A binder for this bacterial glycosidase faces a mixed surface, where aromatic and aliphatic side chains lie among charged ones. The chemical problem is to cover the greasy parts without leaving polar groups buried and unpaired.

Target sequence: MPGQLYRSRDGLGNFETGLRLTTESIRHHALLQHDGQWYVLWTRVGDTPERILLSTLNTATDWRQWRFGETCEIHRAQKPWEGADMAPSASQYGACMQRVNQLRDPAIFVEDGTIYLLYAIAGEQGIAIGELTKI

Starting minibinder, 68 residues: GLSPELSKRARELLKELLEGYRENGEYEANITREDWYILIAYLRRIRLDDDDDDDAEEAADIVLRRRH

This is the structural model for those sequences.
Amino acid sequence: MPGQLYRSRDGLGNFETGLRLTTESIRHHALLQHDGQWYVLWTRVGDTPERILLSTLNTATDWRQWRFGETCEIHRAQKPWEGADMAPSASQYGACMQRVNQLRDPAIFVEDGTIYLLYAIAGEQGIAIGELTKI
Amino acid sequence: GLSPELSKRARELLKELLEGYRENGEYEANITREDWYILIAYLRRIRLDDDDDDDAEEAADIVLRRRH
Repeated sequence: MPGQLYRSRDGLGNFETGLRLTTESIRHHALLQHDGQWYVLWTRVGDTPERILLSTLNTATDWRQWRFGETCEIHRAQKPWEGADMAPSASQYGACMQRVNQLRDPAIFVEDGTIYLLYAIAGEQGIAIGELTKI
Repeated sequence: GLSPELSKRARELLKELLEGYRENGEYEANITREDWYILIAYLRRIRLDDDDDDDAEEAADIVLRRRH
């Protein structure tokens, strides 16, 4: 089963194409399928500060019609080591060599029913980890 | 995708990161950009596990938490 064309045929490639067509300011994203619902974790270039956003995505029909549903902020820098010791600033395209009050590059790992979120901190200075949960 | 060697490296990185997180709750890792990219590529290839959560309609109902 690993490596088969199933990804392309189950619409994930079309999902990323549709996402790119409708949300051009995404720096990076991670997909999460949880309990039959697709979510996108992402960050937006230009935000003040750039921070982790989460959106639902309806995938029931034609991928050309896919777009974000509700979008909310999951997390912004809150600890000094995340970059919160600096004032928020608008992010720009491209790599960031300096510490800034911005989070980037969300990634998801699911194990034993636990959803881990990994993300870049203080711009691109390191990685932090948390858990996503329902409230 | 990733070679067997890179996949093994990604799994080792993930294990170390998760062990640190579980022990400390607030975890900061200073890894190279190359290692982070390898980990991201690996994580994008593995499939997400399904879960028995009946209420998955609104993004606003999901929050980040950290362990102590």

Nothing here is measured in a laboratory: every structure and outcome is computed. Each candidate mutates the running best, initially the starting binder, and is compared with it. Mutations always refer to the binder.

True or false: p.Tyr21Phe, p.Asp61Tyr and p.Arg66Leu together are predicted to weaken binding.

Prediction: True, and no reliable pose emerges. The mutations remove Tyr21's hydrogen-bonding hydroxyl, which meets target Glu131, and Arg66's charge, which pairs with target Glu82. Asp61 bonds through its backbone. No single culprit is identifiable.

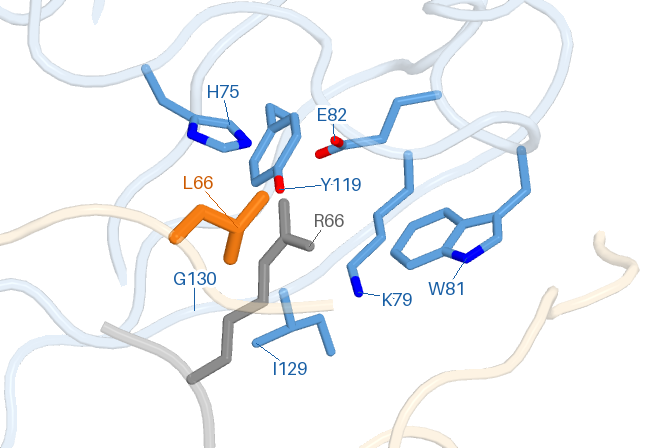
p.Arg66Leu overlaid on the earlier pose near target His75, Glu82 and Tyr119, with the old side chain gray, the new orange and the target blue. Each close-up shows one of several predicted models, with close polar atoms joined by dashes; the description keeps to bonds found in a majority of the models.

Assess whether p.Leu18Gln with p.Ala59Leu and p.Arg66Ala is likely to gain or lose affinity.

Prediction: Likely to lose affinity, with placement uncertain. Glutamine brings polarity where Leu18 rests on target Phe109 and Tyr116, and alanine cannot reproduce Arg66's salt bridge. Either may matter; Ala59 only grazes target Leu54.

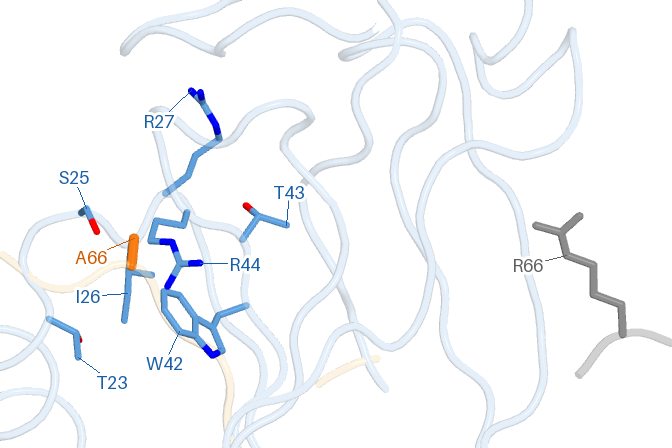
p.Arg66Ala overlaid on the earlier pose near target Ile26, Arg27 and Trp42.

Are p.Leu48Phe, p.Glu57Met and p.Ala60Val together predicted to improve on the running best?

Prediction: No, a step backward, without a dependable pose. All three original residues make little or no target contact, so the contacts leave this unexplained.

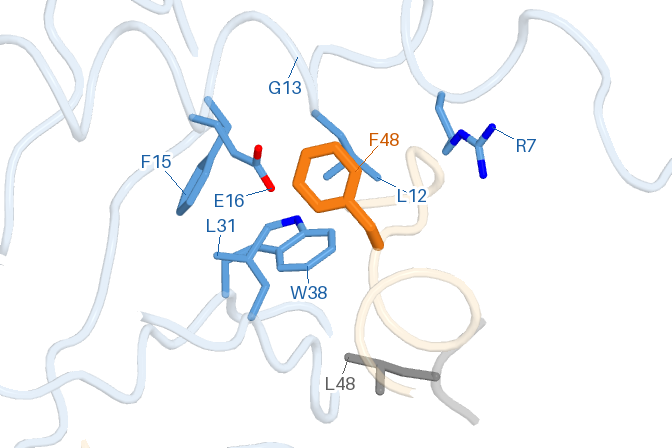
p.Leu48Phe overlaid on the earlier pose near target Leu12, Leu31 and Trp38.

Is p.Leu18Tyr an upgrade?

Prediction: No, a downgrade, and the binder cannot be placed confidently. Leu18, in the first helix, lies against target Phe109 and Tyr116. Tyrosine's hydroxyl may suit that greasy patch poorly.

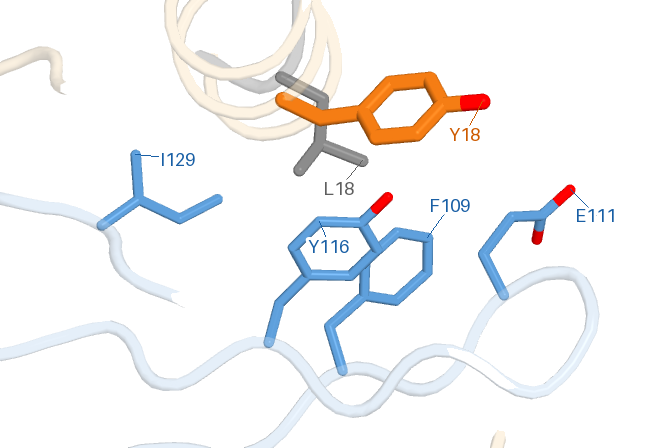
p.Leu18Tyr near target Phe109 and Tyr116.

True or false: p.Leu43Val is expected to cost some binding.

Prediction: True, and the pose becomes uncertain. Leu43 meets target Phe109 from the second helix. Valine is shorter and less favorable in helices, so reach or helix stability may suffer.

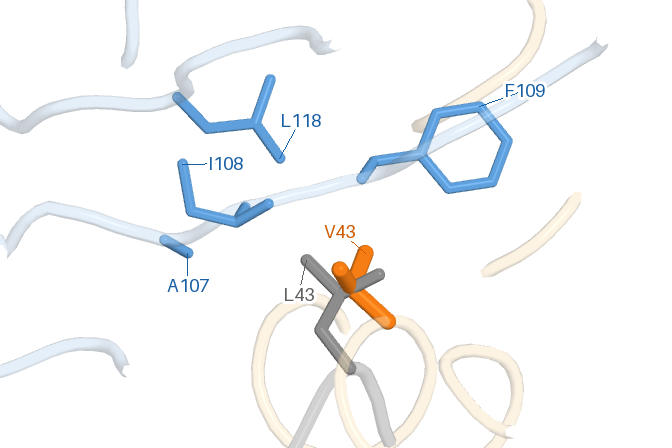
p.Leu43Val near target Phe109 and Leu118.

Assess the likely effect of p.Ile46Met, p.Leu48Ile and p.Arg67Tyr on affinity.

Prediction: A likely loss, with no trustworthy pose. Ile46 covers target Phe109, while Leu48 is marginal. Tyrosine cannot keep Arg67's salt bridge to target Glu131, one possible cause among several.

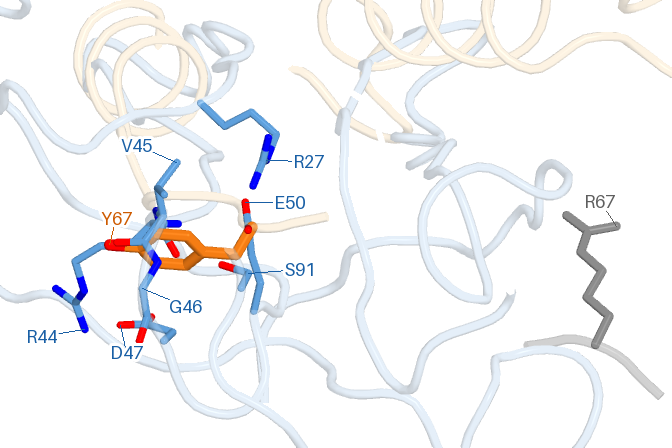
p.Arg67Tyr overlaid on the earlier pose near target Arg27, Arg44 and Asp47.

Would you kindly say whether p.Asp49Val, p.Asp51Lys and p.Ile62Tyr together are a predicted improvement?

Prediction: No, a step backward, and placement is unresolved. Neither aspartate has a lasting target partner. Ile62 nestles against target Tyr39, Leu54 and Leu132, where tyrosine might fit badly, though it is not tested alone.

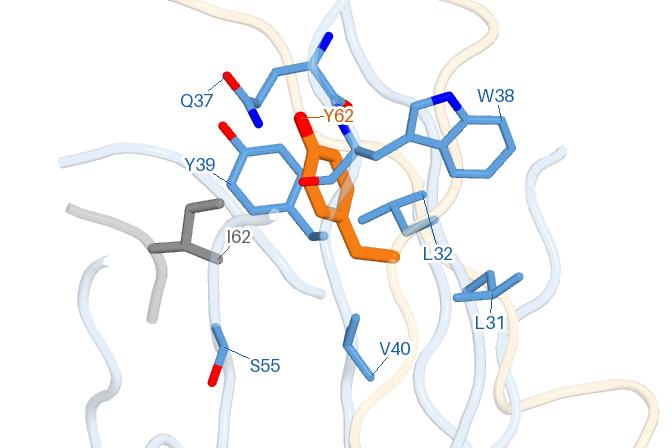
p.Ile62Tyr overlaid on the earlier pose near target Gln37, Trp38 and Tyr39.

Is p.Arg47Gln an upgrade?

Prediction: Yes, an upgrade, and the new running best. Arg47, in the second helix, has no persistent partner, whereas Gln47 rests on target Leu31 and hydrogen-bonds to its backbone. A shorter, neutral amide appears to suit this spot. Elsewhere, binder Arg44 gains a salt bridge to target Glu16, while binder Arg65 loses one to target Glu131.

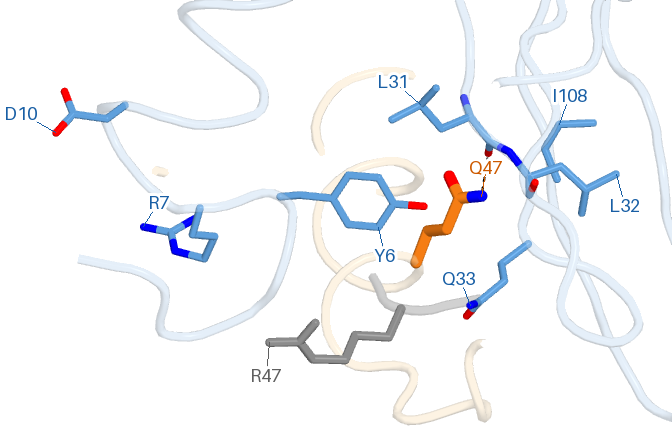
p.Arg47Gln near target Arg7, Leu31 and Gln33.

True or false: p.Ile40Lys, p.Glu57Asp and p.Arg66Phe together are predicted to reduce binding.

Prediction: False; predicted binding increases, and all three carry forward. Ile40 only brushes target Ala107, but Lys40 forms a salt bridge with target Asp105. In a shifted pose, Phe66 trades arginine's polar bonds for packing against target Ile74, His75, Leu117, Tyr119, Gly130 and Leu132, a largely hydrophobic pocket. Position 57 stays peripheral. Both new interactions plausibly help, but neither is isolated.

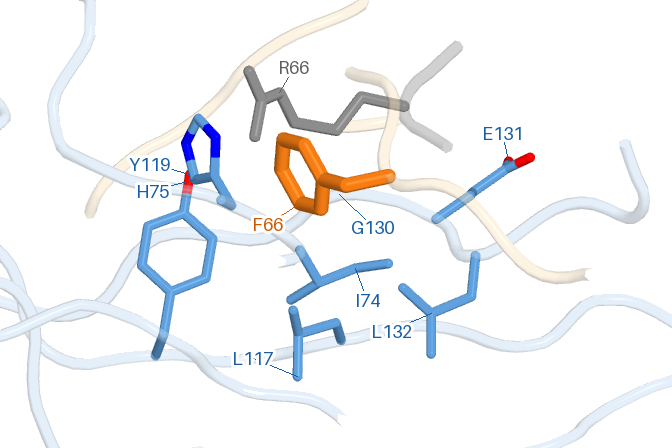
p.Arg66Phe near target Ile74, Leu117, Tyr119 and Leu132, with the old binder overlaid on the new pose.

Assess whether p.Arg22Phe, p.Asp57Glu and p.Arg67Phe together are likely to raise or lower affinity.

Prediction: Likely to lower it greatly. Phe22 touches target Tyr116 but forfeits Arg22's hydrogen bond there and its salt bridge to target Glu111. Phe67 abandons target Glu131 for Tyr6, and position 57 remains marginal. The lost charge pairs may be responsible.

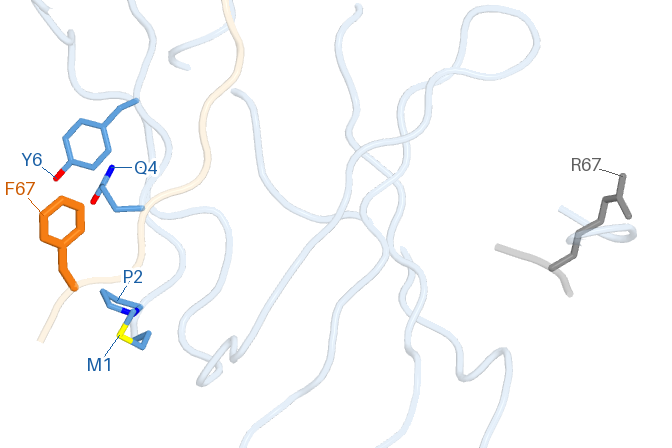
p.Arg67Phe near target Met1 and Tyr6, with the old binder overlaid.

Is the variant with p.Tyr21Ser, p.Gln47Leu and p.Asp61Arg predicted to beat the running best?

Prediction: No, a large step backward, with no credible pose. Serine lacks the ring that covers target Tyr116 and Ile129, and leucine cannot make Gln47's side-chain hydrogen bond. These losses may outweigh any relief from removing Asp61's negative charge beside target Glu70.

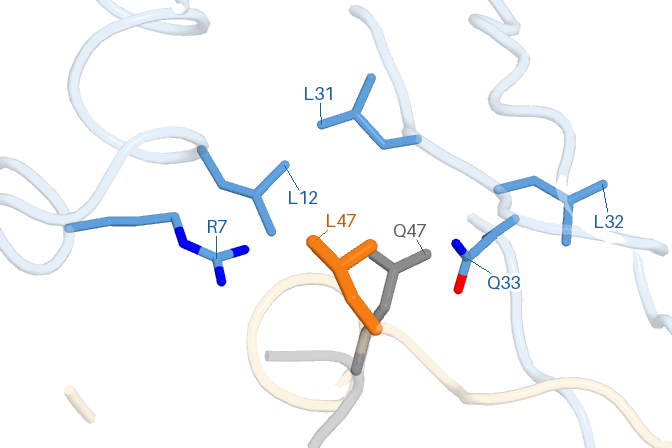
p.Gln47Leu near target Leu31 and Gln33.

Is p.Trp36Val an upgrade?

Prediction: No, a severe downgrade. Trp36, in the second helix, hydrogen-bonds to target Asp105 and covers target Ala107, Leu118 and Ile127. Valine reaches only target Gly126 and Ile127, and the pose moves. The indole's breadth and NH donor probably both matter.

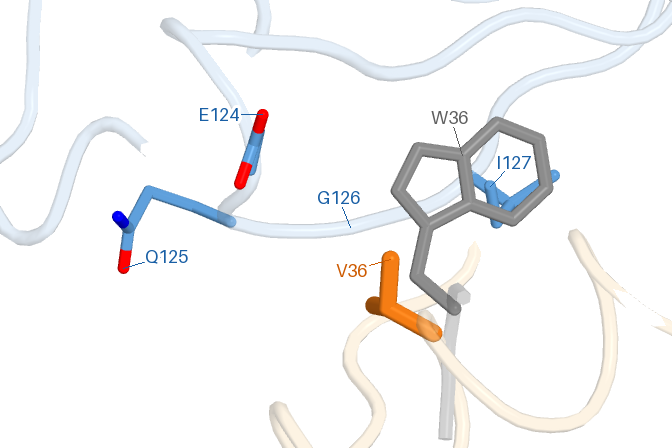
p.Trp36Val near target Gly126 and Ile127, with the old binder overlaid.

True or false: p.Leu17Ile, p.Leu18Phe and p.Glu26Asp together are expected to cost binding.

Prediction: False; predicted binding holds, and the running best stays. Phe18 keeps target Phe109 and Tyr116 and adds Leu118 and Ile129. Position 17 moves from target Leu118 and Ile127 to Ile129, and the shorter Asp26 loses the salt bridge to target Lys79. Gains and losses may cancel.

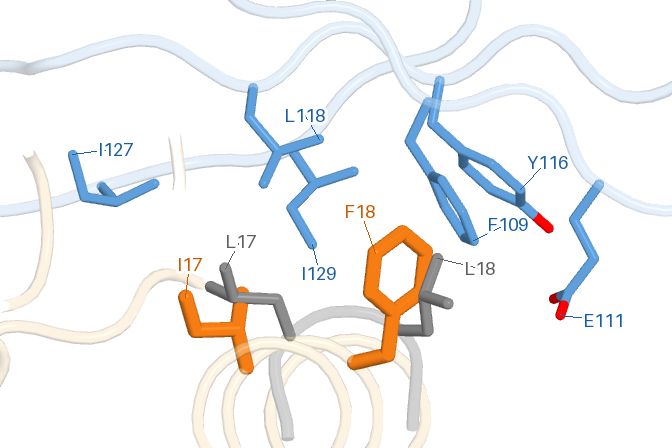
p.Leu18Phe and p.Leu17Ile near target Phe109, Tyr116 and Ile129.

Assess whether p.Ala60Val is likely to gain or lose affinity.

Prediction: Likely to lose a great deal. Ala60's backbone hydrogen bond to target Gln37 disappears, as do neighboring loop contacts. Valine has the same backbone groups, so its branched side chain may be disturbing the loop's shape.

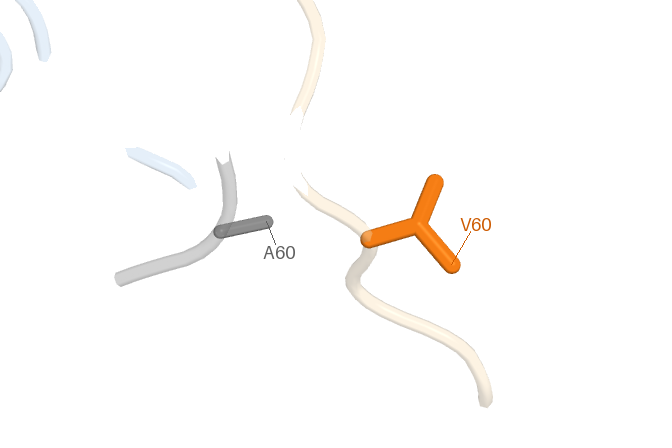
p.Ala60Val with the old binder overlaid and no target residue close enough to draw.

Would you kindly say whether p.Arg67His is a predicted improvement?

Prediction: No, a major step backward. Arg67, in the terminal strand, holds target Glu131 through both backbone bonding and a salt bridge. In an altered pose, His67 touches target Met1 and Tyr6 instead. Arginine's reach and charge probably anchor this strand, consistent with the losing tyrosine and phenylalanine candidates.

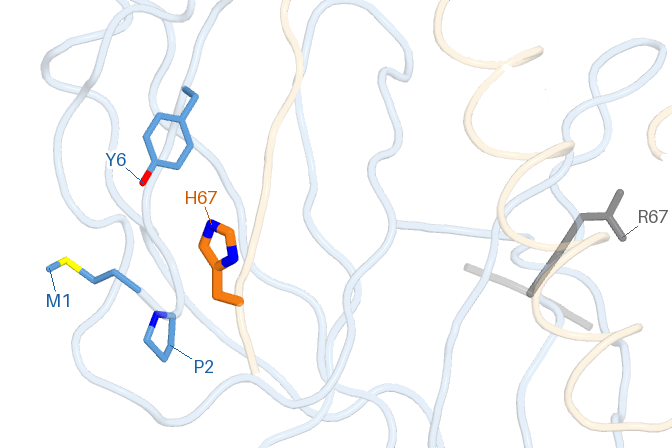
p.Arg67His near target Met1, Pro2 and Tyr6, with the old binder overlaid.

Is p.Ala56His an upgrade?

Prediction: No, more of a sidegrade, and it is not kept. Ala56 skims target Gly36 and Thr59; histidine bonds to that threonine's backbone and touches target Ala60. Contacts from this probably flexible loop position seem to add little.

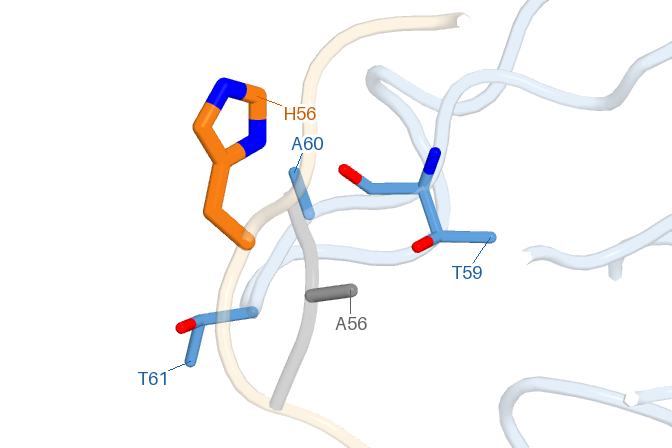
p.Ala56His near target Thr59 and Ala60, with the old binder overlaid.

True or false: p.Ala29Met is predicted to weaken binding.

Prediction: False; predicted binding strengthens, giving a new running best. This first-strand position keeps its backbone hydrogen bond with target Ile127, and methionine adds packing against the same residue. The longer nonpolar side chain probably reinforces the strand pairing.

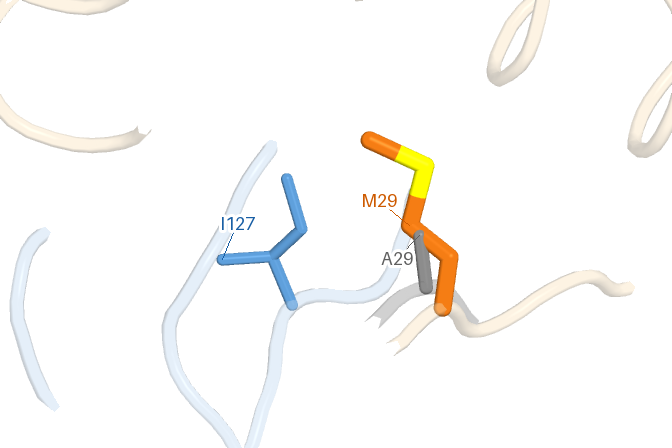
p.Ala29Met beside target Ile127.

Assess the likely effect of p.Asn30Ile, p.Arg33Lys and p.Phe66Arg on affinity.

Prediction: A large loss is likely. Position 30 stays peripheral, and Lys33 preserves the salt bridge to target Glu124. Arg66 leaves phenylalanine's pocket and merely grazes target Ile26 as the pose changes. That vacancy is the leading suspect, though unproven.

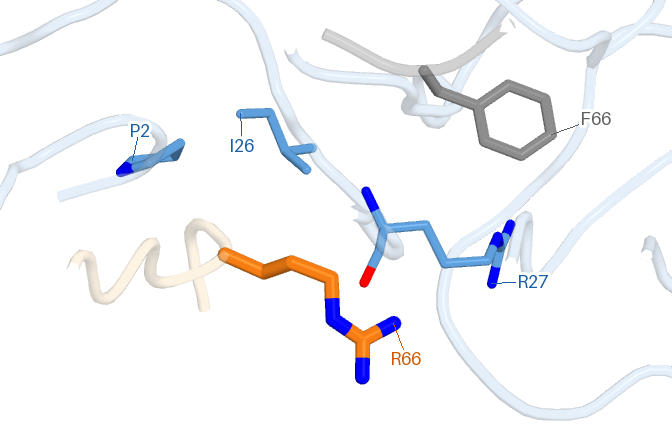
p.Phe66Arg near target Pro2, Ile26 and Arg27, with the old binder overlaid.

Is p.Glu28His predicted to improve on the running best?

Prediction: No, roughly equal, so it is not adopted. Both side chains lie against target Trp81, Ile121 and Ala128, suggesting that packing matters more than charge at this strand position.

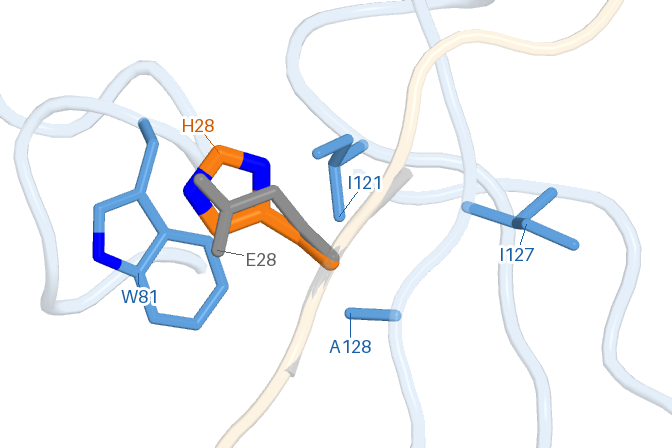
p.Glu28His near target Trp81, Ile121 and Ala128.

The best design overall carries p.Ala29Met, p.Ile40Lys, p.Arg47Gln, p.Glu57Asp and p.Arg66Phe. Its interface is confidently modelled, and it is predicted to bind far better than the starting binder.

Final sequence: GLSPELSKRARELLKELLEGYRENGEYEMNITREDWYILKAYLRRIQLDDDDDDDADEAADIVLRFRH

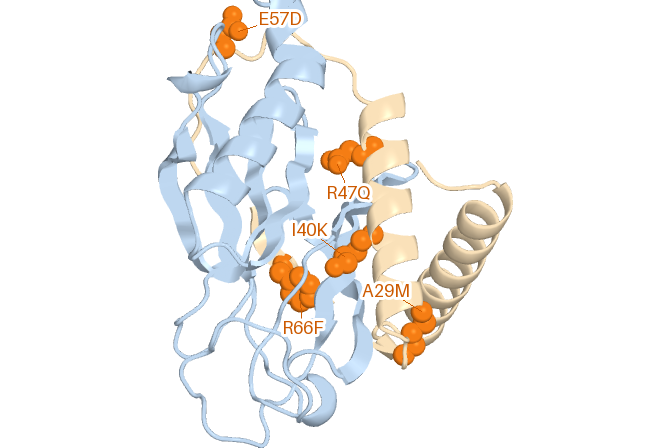
The final complex, with the target pale blue, the binder pale orange and the mutated side chains as orange spheres.

For this target, the predictions favor hydrophobic cover over Phe109 and Tyr116, supplied by binder Leu14, Leu18, Tyr21, Leu43 and Ile46. Single mutations make the strongest case for a broad, hydrogen-bonding tryptophan at binder position 36, arginine at 67, a neutral amide at 47 and a longer nonpolar side chain at 29. Combined mutations also point to phenylalanine at 66 and to positive charges at 22 and 40, facing target Glu111 and Asp105.

The predictions favor preserving backbone pairing along target Ile127 to Ile135, while binder positions 28 and 56 tolerate histidine without benefit. They argue against valine at binder positions 36, 43 and 60, tyrosine at 18, and a ring in place of Arg67.